The binder covers a patch formed by two helices and the neighbouring loops of a bacterial thiamine-binding protein domain-containing protein. This surface combines a cluster of acidic side chains, some arginines and a small hydrophobic area.

Target sequence: MLFSLAMFPVGGGDSLVEPVSEVIDEIDRSGLPYEVTGMDTVIEGEWDEVMPVIKRAEERLRQKHDRVYMLLAVDDHKGATNRLNQAVRDVEKRLGKPVSR

Starting binder, a nanobody of 121 residues: DVQLQESGGGSVQAGGSLTLSCTASGLDVSRNRHGWYRQAPGKERELIATIRRKKYTAYKDSVQGRFIITRDNTGDNTKSTVTLQMNRLKPEDTAVYYCNTYNWSSGDETWGQGTRVTVSS

Structure prediction before any mutation:
Amino acid sequence: MLFSLAMFPVGGGDSLVEPVSEVIDEIDRSGLPYEVTGMDTVIEGEWDEVMPVIKRAEERLRQKHDRVYMLLAVDDHKGATNRLNQAVRDVEKRLGKPVSR
Amino acid sequence: DVQLQESGGGSVQAGGSLTLSCTASGLDVSRNRHGWYRQAPGKERELIATIRRKKYTAYKDSVQGRFIITRDNTGDNTKSTVTLQMNRLKPEDTAVYYCNTYNWSSGDETWGQGTRVTVSS
């Protein structure tokens, strides 16, 4: 499954750099494959692997902030694995060269 | 409680191979990922290899293709042996290597005591 996650505190005039870094740190500690983009963090894993990590990231932010906003999109494709890199690999195979990641 | 025991560290010449072992007990293997970290002198500890669930593995670019992590579970999923096969070793692989577990449900981490690997030129 792929999980597209954007999570951040709202209100209070807070900088987003520190809260976003705390969310990414929780994901990084999990050892699940992930990539940070300009808009979100994409995580690959099973439901019972990823959702507890997202929950802890939210709880971590709520300890320091009164309000947290989250957008979560999930792509559940039966039998698919290593989806985080599969599209890039398919393009590299067709082009015969590495692409930017 | 989760218990970890590392072994297999030592000295080897550049180009050589070593196998590290980590015996884990007191865990639910289906809810834990195993990882190998290393810490070179004067550097931060870095995650270099992970294995989760049955056979999902990931590697840091600096060890990809040279290191192989495997896991063998025993009994009722409460024990596992995790190995790190290290091939074509380089002097920059010299570090203390730590076995680690992370539980997705609780966020708990457990660390081994570390095992030293020295690669001489």

All structures and outcomes here are computed predictions, and nothing has been measured in a laboratory. Numbering is sequential along each chain rather than by an antibody scheme, and residues belong to the binder unless marked as the target's.

At the start, Arg33 in CDR1 hydrogen-bonds to the target's backbone, while Arg52 and Arg53 in CDR2 face the acidic cluster. CDR3 lays Tyr102 and Trp104 against the surface and reaches target Arg29 and Arg56. Each mutant is built on and compared with the current lead, the best design so far.

Q: Is a mutant with histidine in place of Tyr102 and glycine in place of Ser106 predicted to improve on the starting design?

A: No, it is a step backward. Tyr102 hydrogen-bonds to target Glu26 and Arg56, whereas Ser106 only grazes that arginine. The mutant cannot be placed reliably, so lost bonds or a floppier CDR3 are only possible explanations.

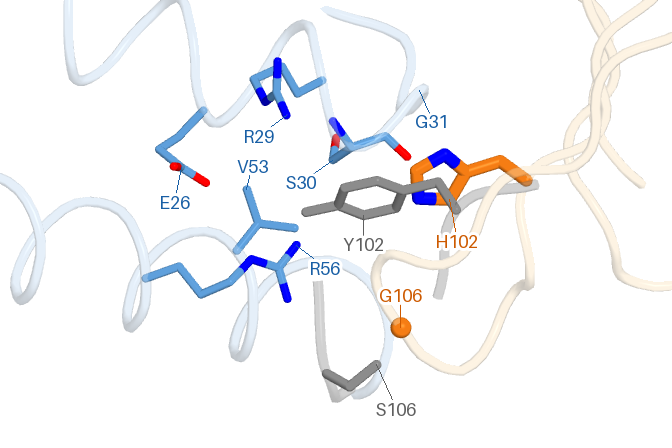
Histidine at 102 and glycine at 106, with old side chains gray, new ones orange and target residues, including Glu26 and Arg56, blue. Throughout, dashed lines are the polar contacts of just the one model drawn; the text goes by what most predictions agree on, which may be fewer bonds.

Q: How would leucine in place of Arg33 and glutamate in place of Arg53 change engagement with the target?

A: Predicted engagement is about unchanged, so the lead stays. Leu33 keeps the packing without the hydrogen bonds, and Glu53 trades salt bridges for a like charge near target Glu49. The binder shifts, and a new hydrogen bond from Arg52 to the backbone of target Ser30 may help compensate.

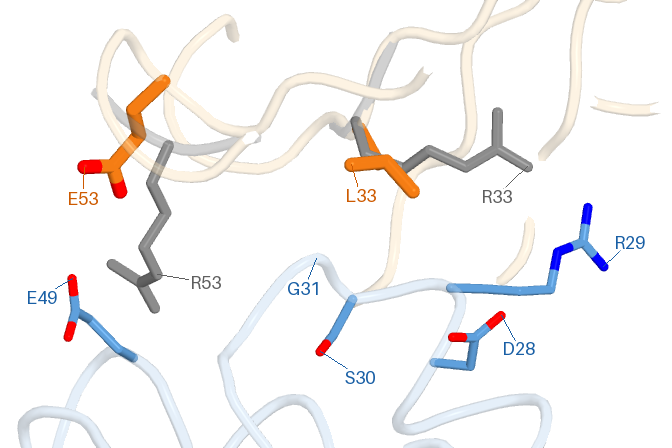
Leucine at 33 and glutamate at 53 with target Arg29, Ser30 and Glu49, the old binder laid onto the new pose.

Q: Would you keep or drop a mutant with phenylalanine in place of Arg33 and histidine in place of Asn103?

A: Drop it; predicted binding suffers, and no dependable pose emerges. Phenylalanine cannot make Arg33's hydrogen bonds to the backbone of target Arg29 and Ser30. Asn103 in CDR3 hardly meets the target, but its replacement could matter too.

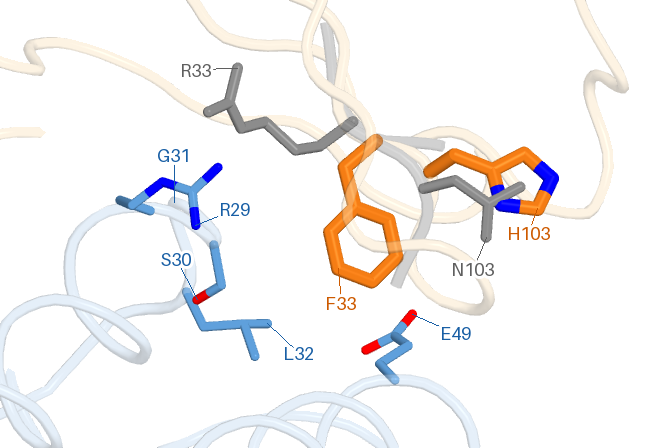
Phenylalanine at 33 and histidine at 103, with target Arg29, Ser30 and Gly31.

Q: Is the effect of serine in place of Asn103 and threonine in place of Ser105 enhancing, neutral or detrimental?

A: Enhancing for predicted affinity, and both replacements are carried forward. These CDR3 positions behave as before: 103 brushes target Arg56, and 105 bonds to it through the backbone. Trp104 gains contact with target Ser30 while Arg33 and Arg53 lose some packing, so the contacts offer no clear cause.

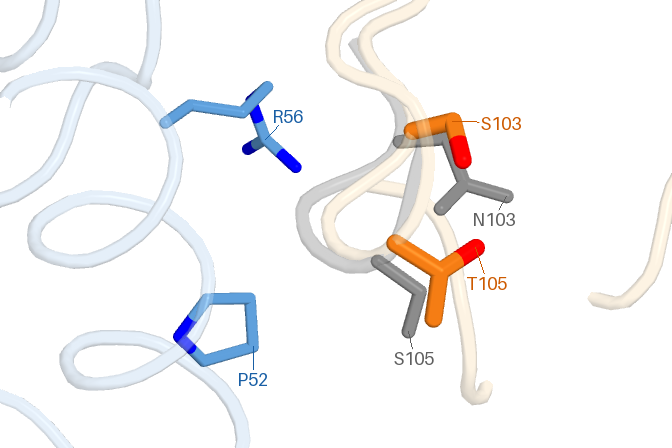
Serine at 103 and threonine at 105, with target Pro52 and Arg56.

Q: What happens to binding with serine in place of Arg53 and arginine in place of Ser106?

A: It is predicted to decrease. Ser53 gives up the salt bridges to target Asp48 and Glu49, and Arg106 adds no real contact. Target Arg29 also loses its links to the binder's Arg33 and Glu109.

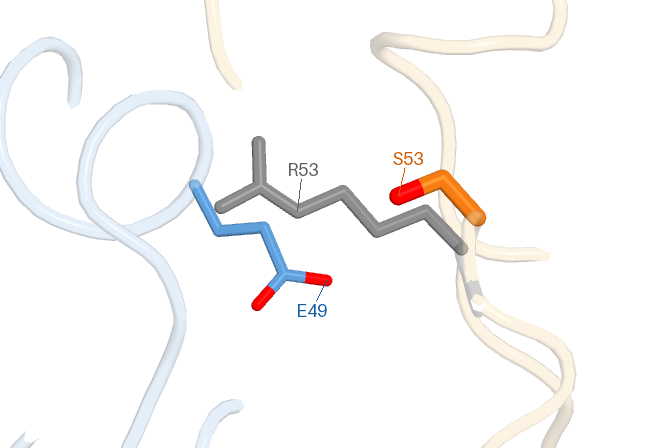
Serine at 53 with target Glu49, the old binder laid onto the new pose.

Q: Would arginine in place of Ser106 and isoleucine in place of Gly107 improve on the current lead?

A: No, the prediction is a large step backward, with no trustworthy pose. Ser106 is peripheral, but the backbone of Gly107 hydrogen-bonds to target Arg29. A branched side chain may disturb a CDR3 shape that glycine allows.

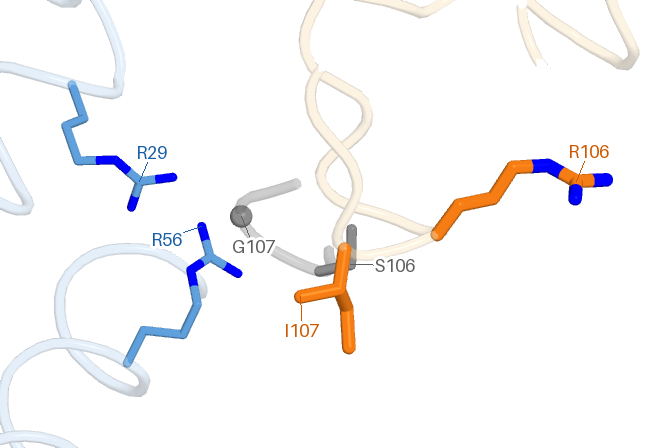
Arginine at 106 and isoleucine at 107, laid onto the earlier pose, with target Arg29 and Arg56.

Q: How would lysine in place of Arg52 and glutamate in place of Arg53 alter engagement?

A: Modelled engagement weakens greatly, leaving the binder's position uncertain. Both arginines form salt bridges with the acidic cluster, and Arg52 also rests on target Leu32. Glu53 was tolerated alongside Leu33, which casts suspicion on Lys52 or on this particular combination.

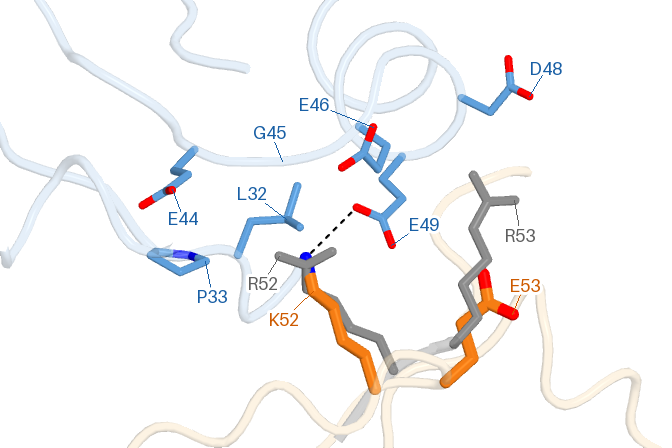
Lysine at 52 and glutamate at 53, with target Leu32, Asp48 and Glu49.

Q: Keep or drop threonine in place of Ser103 with phenylalanine in place of Gly107?

A: Drop it; computed binding suffers badly. Ser103 only skims target Arg56, while Gly107 bonds to target Arg29. With no reliable pose to inspect, bulk at 107 is again a plausible but unproven cause.

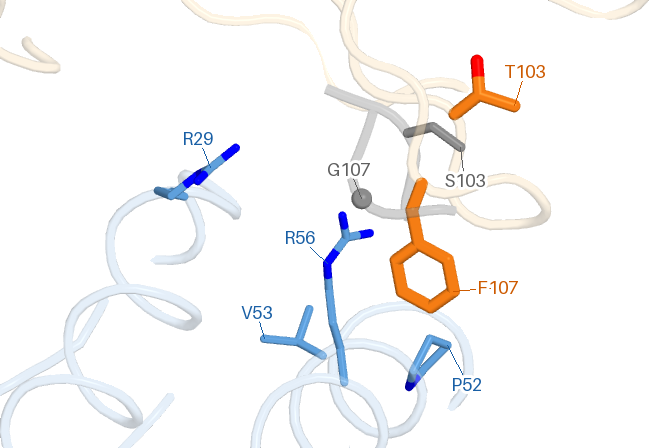
Threonine at 103 and phenylalanine at 107, with target Arg29, Pro52 and Arg56.

Q: How would you classify lysine in place of Arg52 with glutamine in place of Ser106?

A: Strongly detrimental to predicted affinity, with no convincing placement. Ser106 makes little contact, and both mutants carrying Lys52 fare very poorly. Charge alone may not replace the fit of arginine's flat guanidinium group near target Leu32 and Glu49.

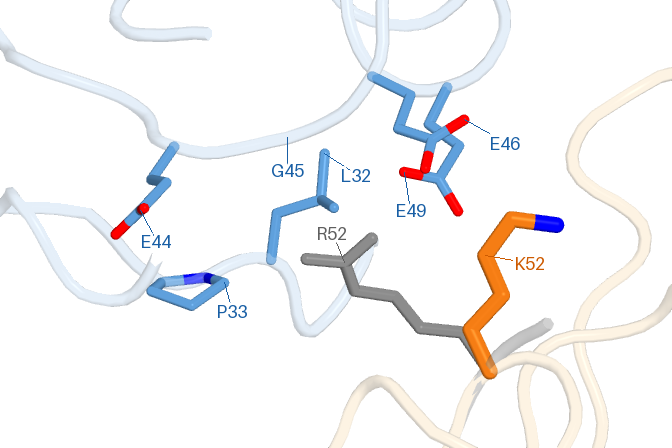
Lysine at 52, laid onto the earlier pose, with target Leu32 and Glu49.

Q: Suppose we put phenylalanine in place of Tyr56 and arginine in place of Glu109. What happens to binding?

A: Predicted binding stays about level, and neither is kept. In CDR2, Phe56 loses the lead's hydrogen bond to target Glu46 and leans on target Thr81. In CDR3, Arg109 loses the salt bridge to target Arg29 but lies against it despite their like charges. Neither polar link appears essential.

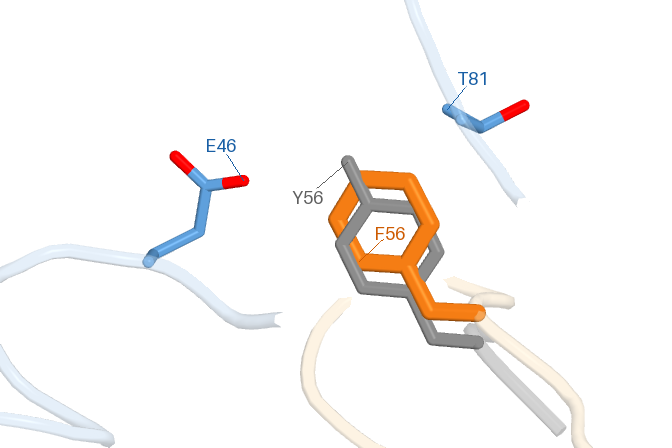
Phenylalanine at 56, with target Glu46 and Thr81.

Q: Is isoleucine in place of Thr50, with phenylalanine in place of Tyr102, expected to beat the current lead?

A: No, it is a step backward. Position 50 in CDR2 touches target Gly31 either way. Phe102 still lies on target Arg29 and Ser30, but the hydrogen bond to target Arg56 disappears and the binder shifts, suggesting that the hydroxyl matters.

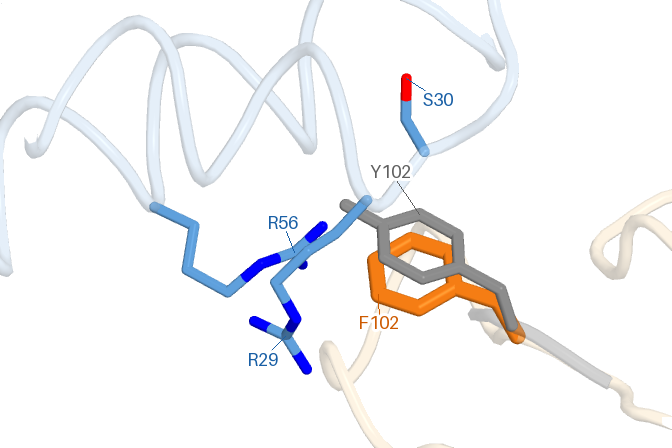
Phenylalanine at 102 with target Arg29, Ser30 and Arg56, the old binder laid onto the new pose.

Q: What would asparagine in place of Arg53 and tyrosine in place of Gly107 do to engagement?

A: They weaken it sharply in the prediction, and no pose is credible. Neutral asparagine cannot keep the salt bridges to target Asp48 and Glu49, and tyrosine may crowd the loop where Gly107 meets target Arg29.

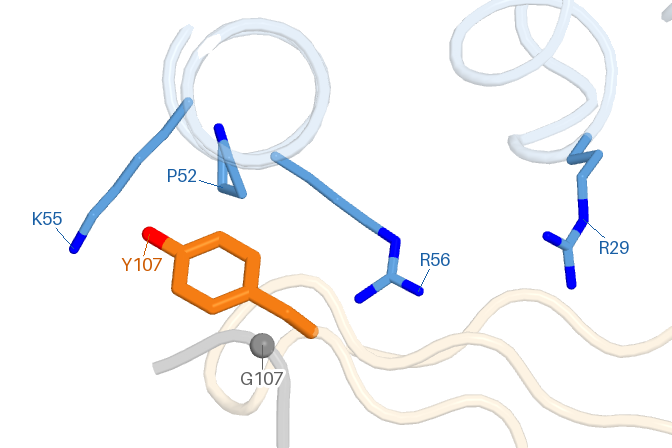
Tyrosine at 107, with target Arg29, Lys55 and Arg56.

Q: Would you keep or drop leucine in place of Arg31 with phenylalanine in place of Trp104?

A: Keep it; predicted binding improves greatly, making this the current lead. Phe104 retains tryptophan's packing against target Ser30, Leu32 and Glu49, and its backbone bond to target Arg56. Position 31 in CDR1 has no lasting contact before or after. The smaller ring may fit better, but the contacts do not explain the gain, and neither replacement can take sole credit.

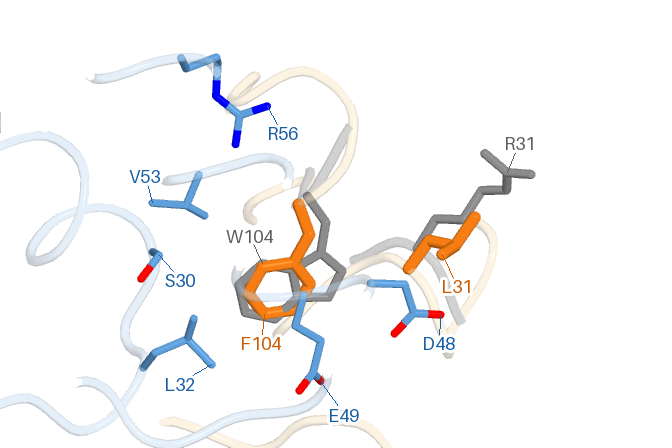
Leucine at 31 and phenylalanine at 104, with target Ser30, Leu32, Glu49 and Arg56.

Q: Is threonine in place of Ser106, with arginine in place of Glu109, enhancing, neutral or detrimental?

A: About neutral for modelled affinity, so the lead stands. Thr106 stays at the fringe, as serine does. Glu109 has no stable contact in this lead; Arg109 gains a hydrogen bond to the backbone of target Arg29, but Arg33 loses its own.

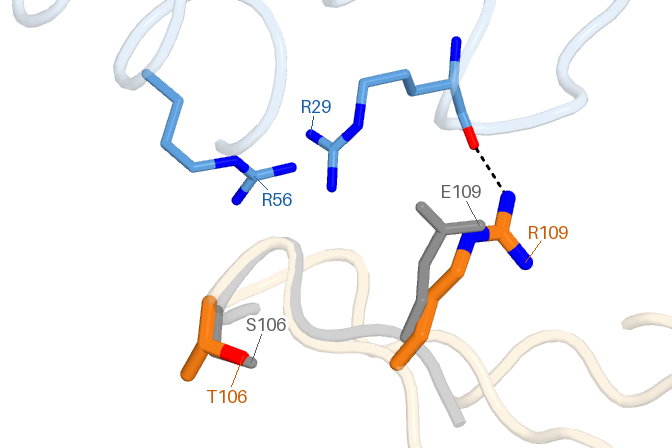
Threonine at 106 and arginine at 109, with target Arg29 and Arg56.

Q: What becomes of binding with glycine in place of Arg33 and arginine in place of Ser103?

A: It is expected to decrease. Glycine removes the side chain that holds the backbone of target Arg29 and Ser30. Arg103, like serine, merely brushes target Arg56 and offers no visible compensation.

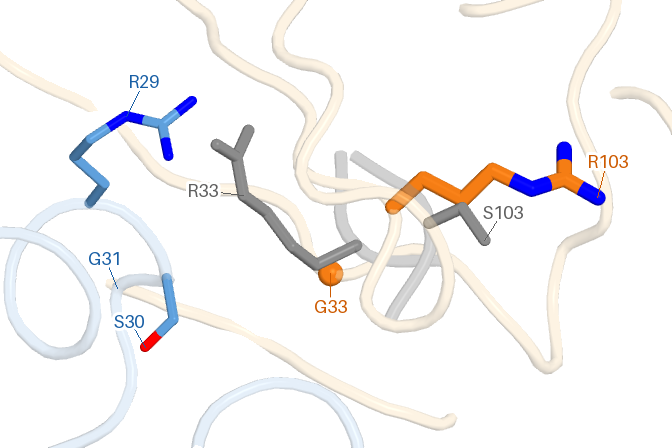
Glycine at 33 and arginine at 103, with target Arg29, Ser30 and Gly31.

Q: Are threonine in place of Ser106 and serine in place of Glu109 predicted to improve on the current lead?

A: No, the result is roughly equal, and neither is kept. Both positions make little or no contact before or after. Arg33 loses its bond to target Arg29 and Arg52 its packing against target Glu49, apparently at little cost.

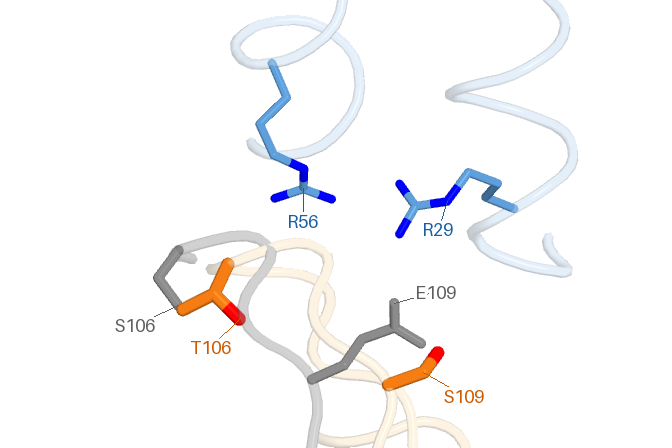
Threonine at 106 and serine at 109, with target Arg29 and Arg56.

Q: How would isoleucine in place of Arg53 and threonine in place of Tyr102 affect engagement?

A: Predicted engagement weakens. Ile53 touches target Glu46 and Glu49 but cannot form salt bridges. Thr102 scarcely reaches target Arg29 and loses the bond to target Arg56. The hydrogen bonds from Arg33 and Gly107 vanish too.

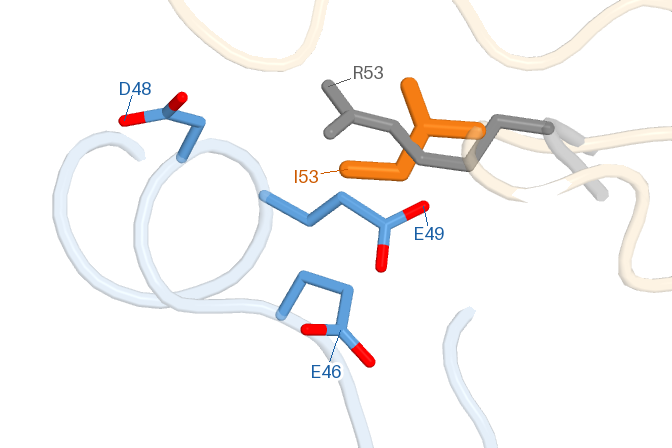
Isoleucine at 53, with target Glu46, Asp48 and Glu49.

Q: Should a mutant with tyrosine in place of Arg33 and lysine in place of Thr105 be kept or dropped?

A: Dropped; modelled binding suffers severely. The binder shifts, and Tyr33 exchanges arginine's bonds to the target backbone for packing against target Ser30 and Gly31 and a hydrogen bond to target Arg89. Lys105 retains the backbone bond to target Arg56, so position 33 seems the likelier cause.

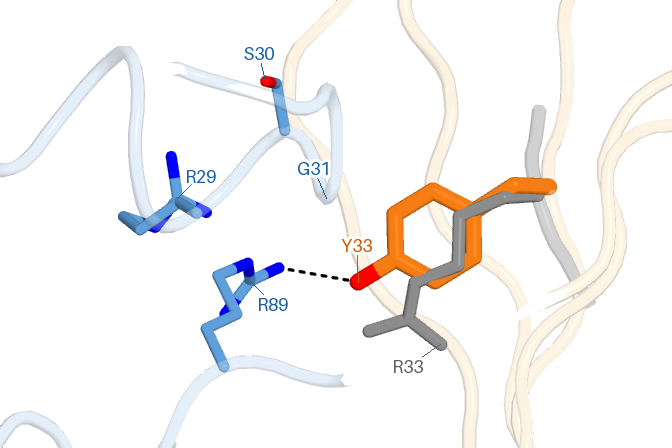
Tyrosine at 33 with target Ser30, Gly31 and Arg89, the old binder laid onto the new pose.

Q: How would you classify lysine in place of Arg53 with arginine in place of Glu109?

A: Enhancing for predicted affinity, and both are kept. Lys53 preserves the salt bridge to target Asp48 and the contact with target Glu46, and now packs against target Glu49 instead of pairing with its charge. Arg109 takes over Arg33's bond to the backbone of target Arg29. Earlier mutants with Arg109 came out level, which hints at a role for lysine without isolating it.

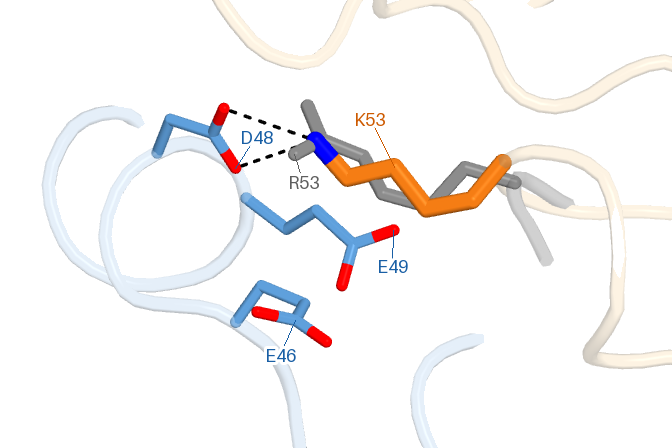
Lysine at 53, with target Glu46, Asp48 and Glu49.

That mutant is the best design overall, carrying Leu31, Lys53, Ser103, Phe104, Thr105 and Arg109. It is predicted to bind far better than the start, with a confidently modelled interface.

Final sequence: DVQLQESGGGSVQAGGSLTLSCTASGLDVSLNRHGWYRQAPGKERELIATIRKKKYTAYKDSVQGRFIITRDNTGDNTKSTVTLQMNRLKPEDTAVYYCNTYSFTSGDRTWGQGTRVTVSS

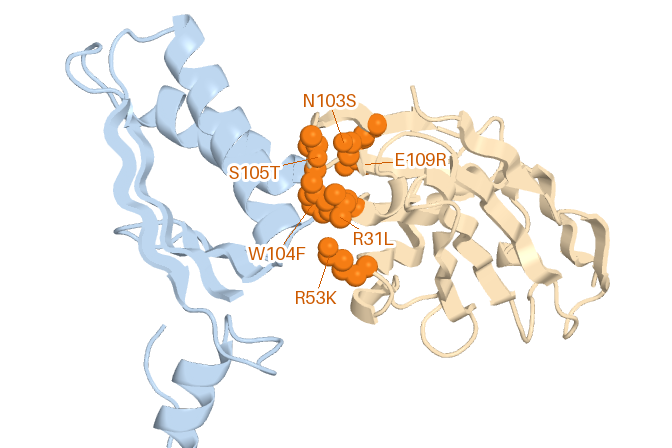
The final complex, with the target pale blue, the binder pale orange and side chains that differ from the start as orange spheres.

Since replacements always come in pairs, the lesson for any one position is an inference. The predictions favor positive charge facing the target's acidic cluster: arginine at 52 for target Glu49, and lysine or arginine at 53 for target Asp48. In CDR3 they favor tyrosine at 102, bonding to target Arg56, and an aromatic ring at 104 against target Leu32, with phenylalanine in the best design. Arginine at 33 suits the target's exposed backbone around Ser30, although leucine is tolerated alongside Glu53 in a shifted pose.

Small polar residues serve well at 103 and 105, while 56 and 109 look more forgiving. The changes to avoid, by these predictions, are bulky residues in place of Gly107, lysine at 52, aromatics or glycine at 33, uncharged residues at 53, and the loss of tyrosine at 102.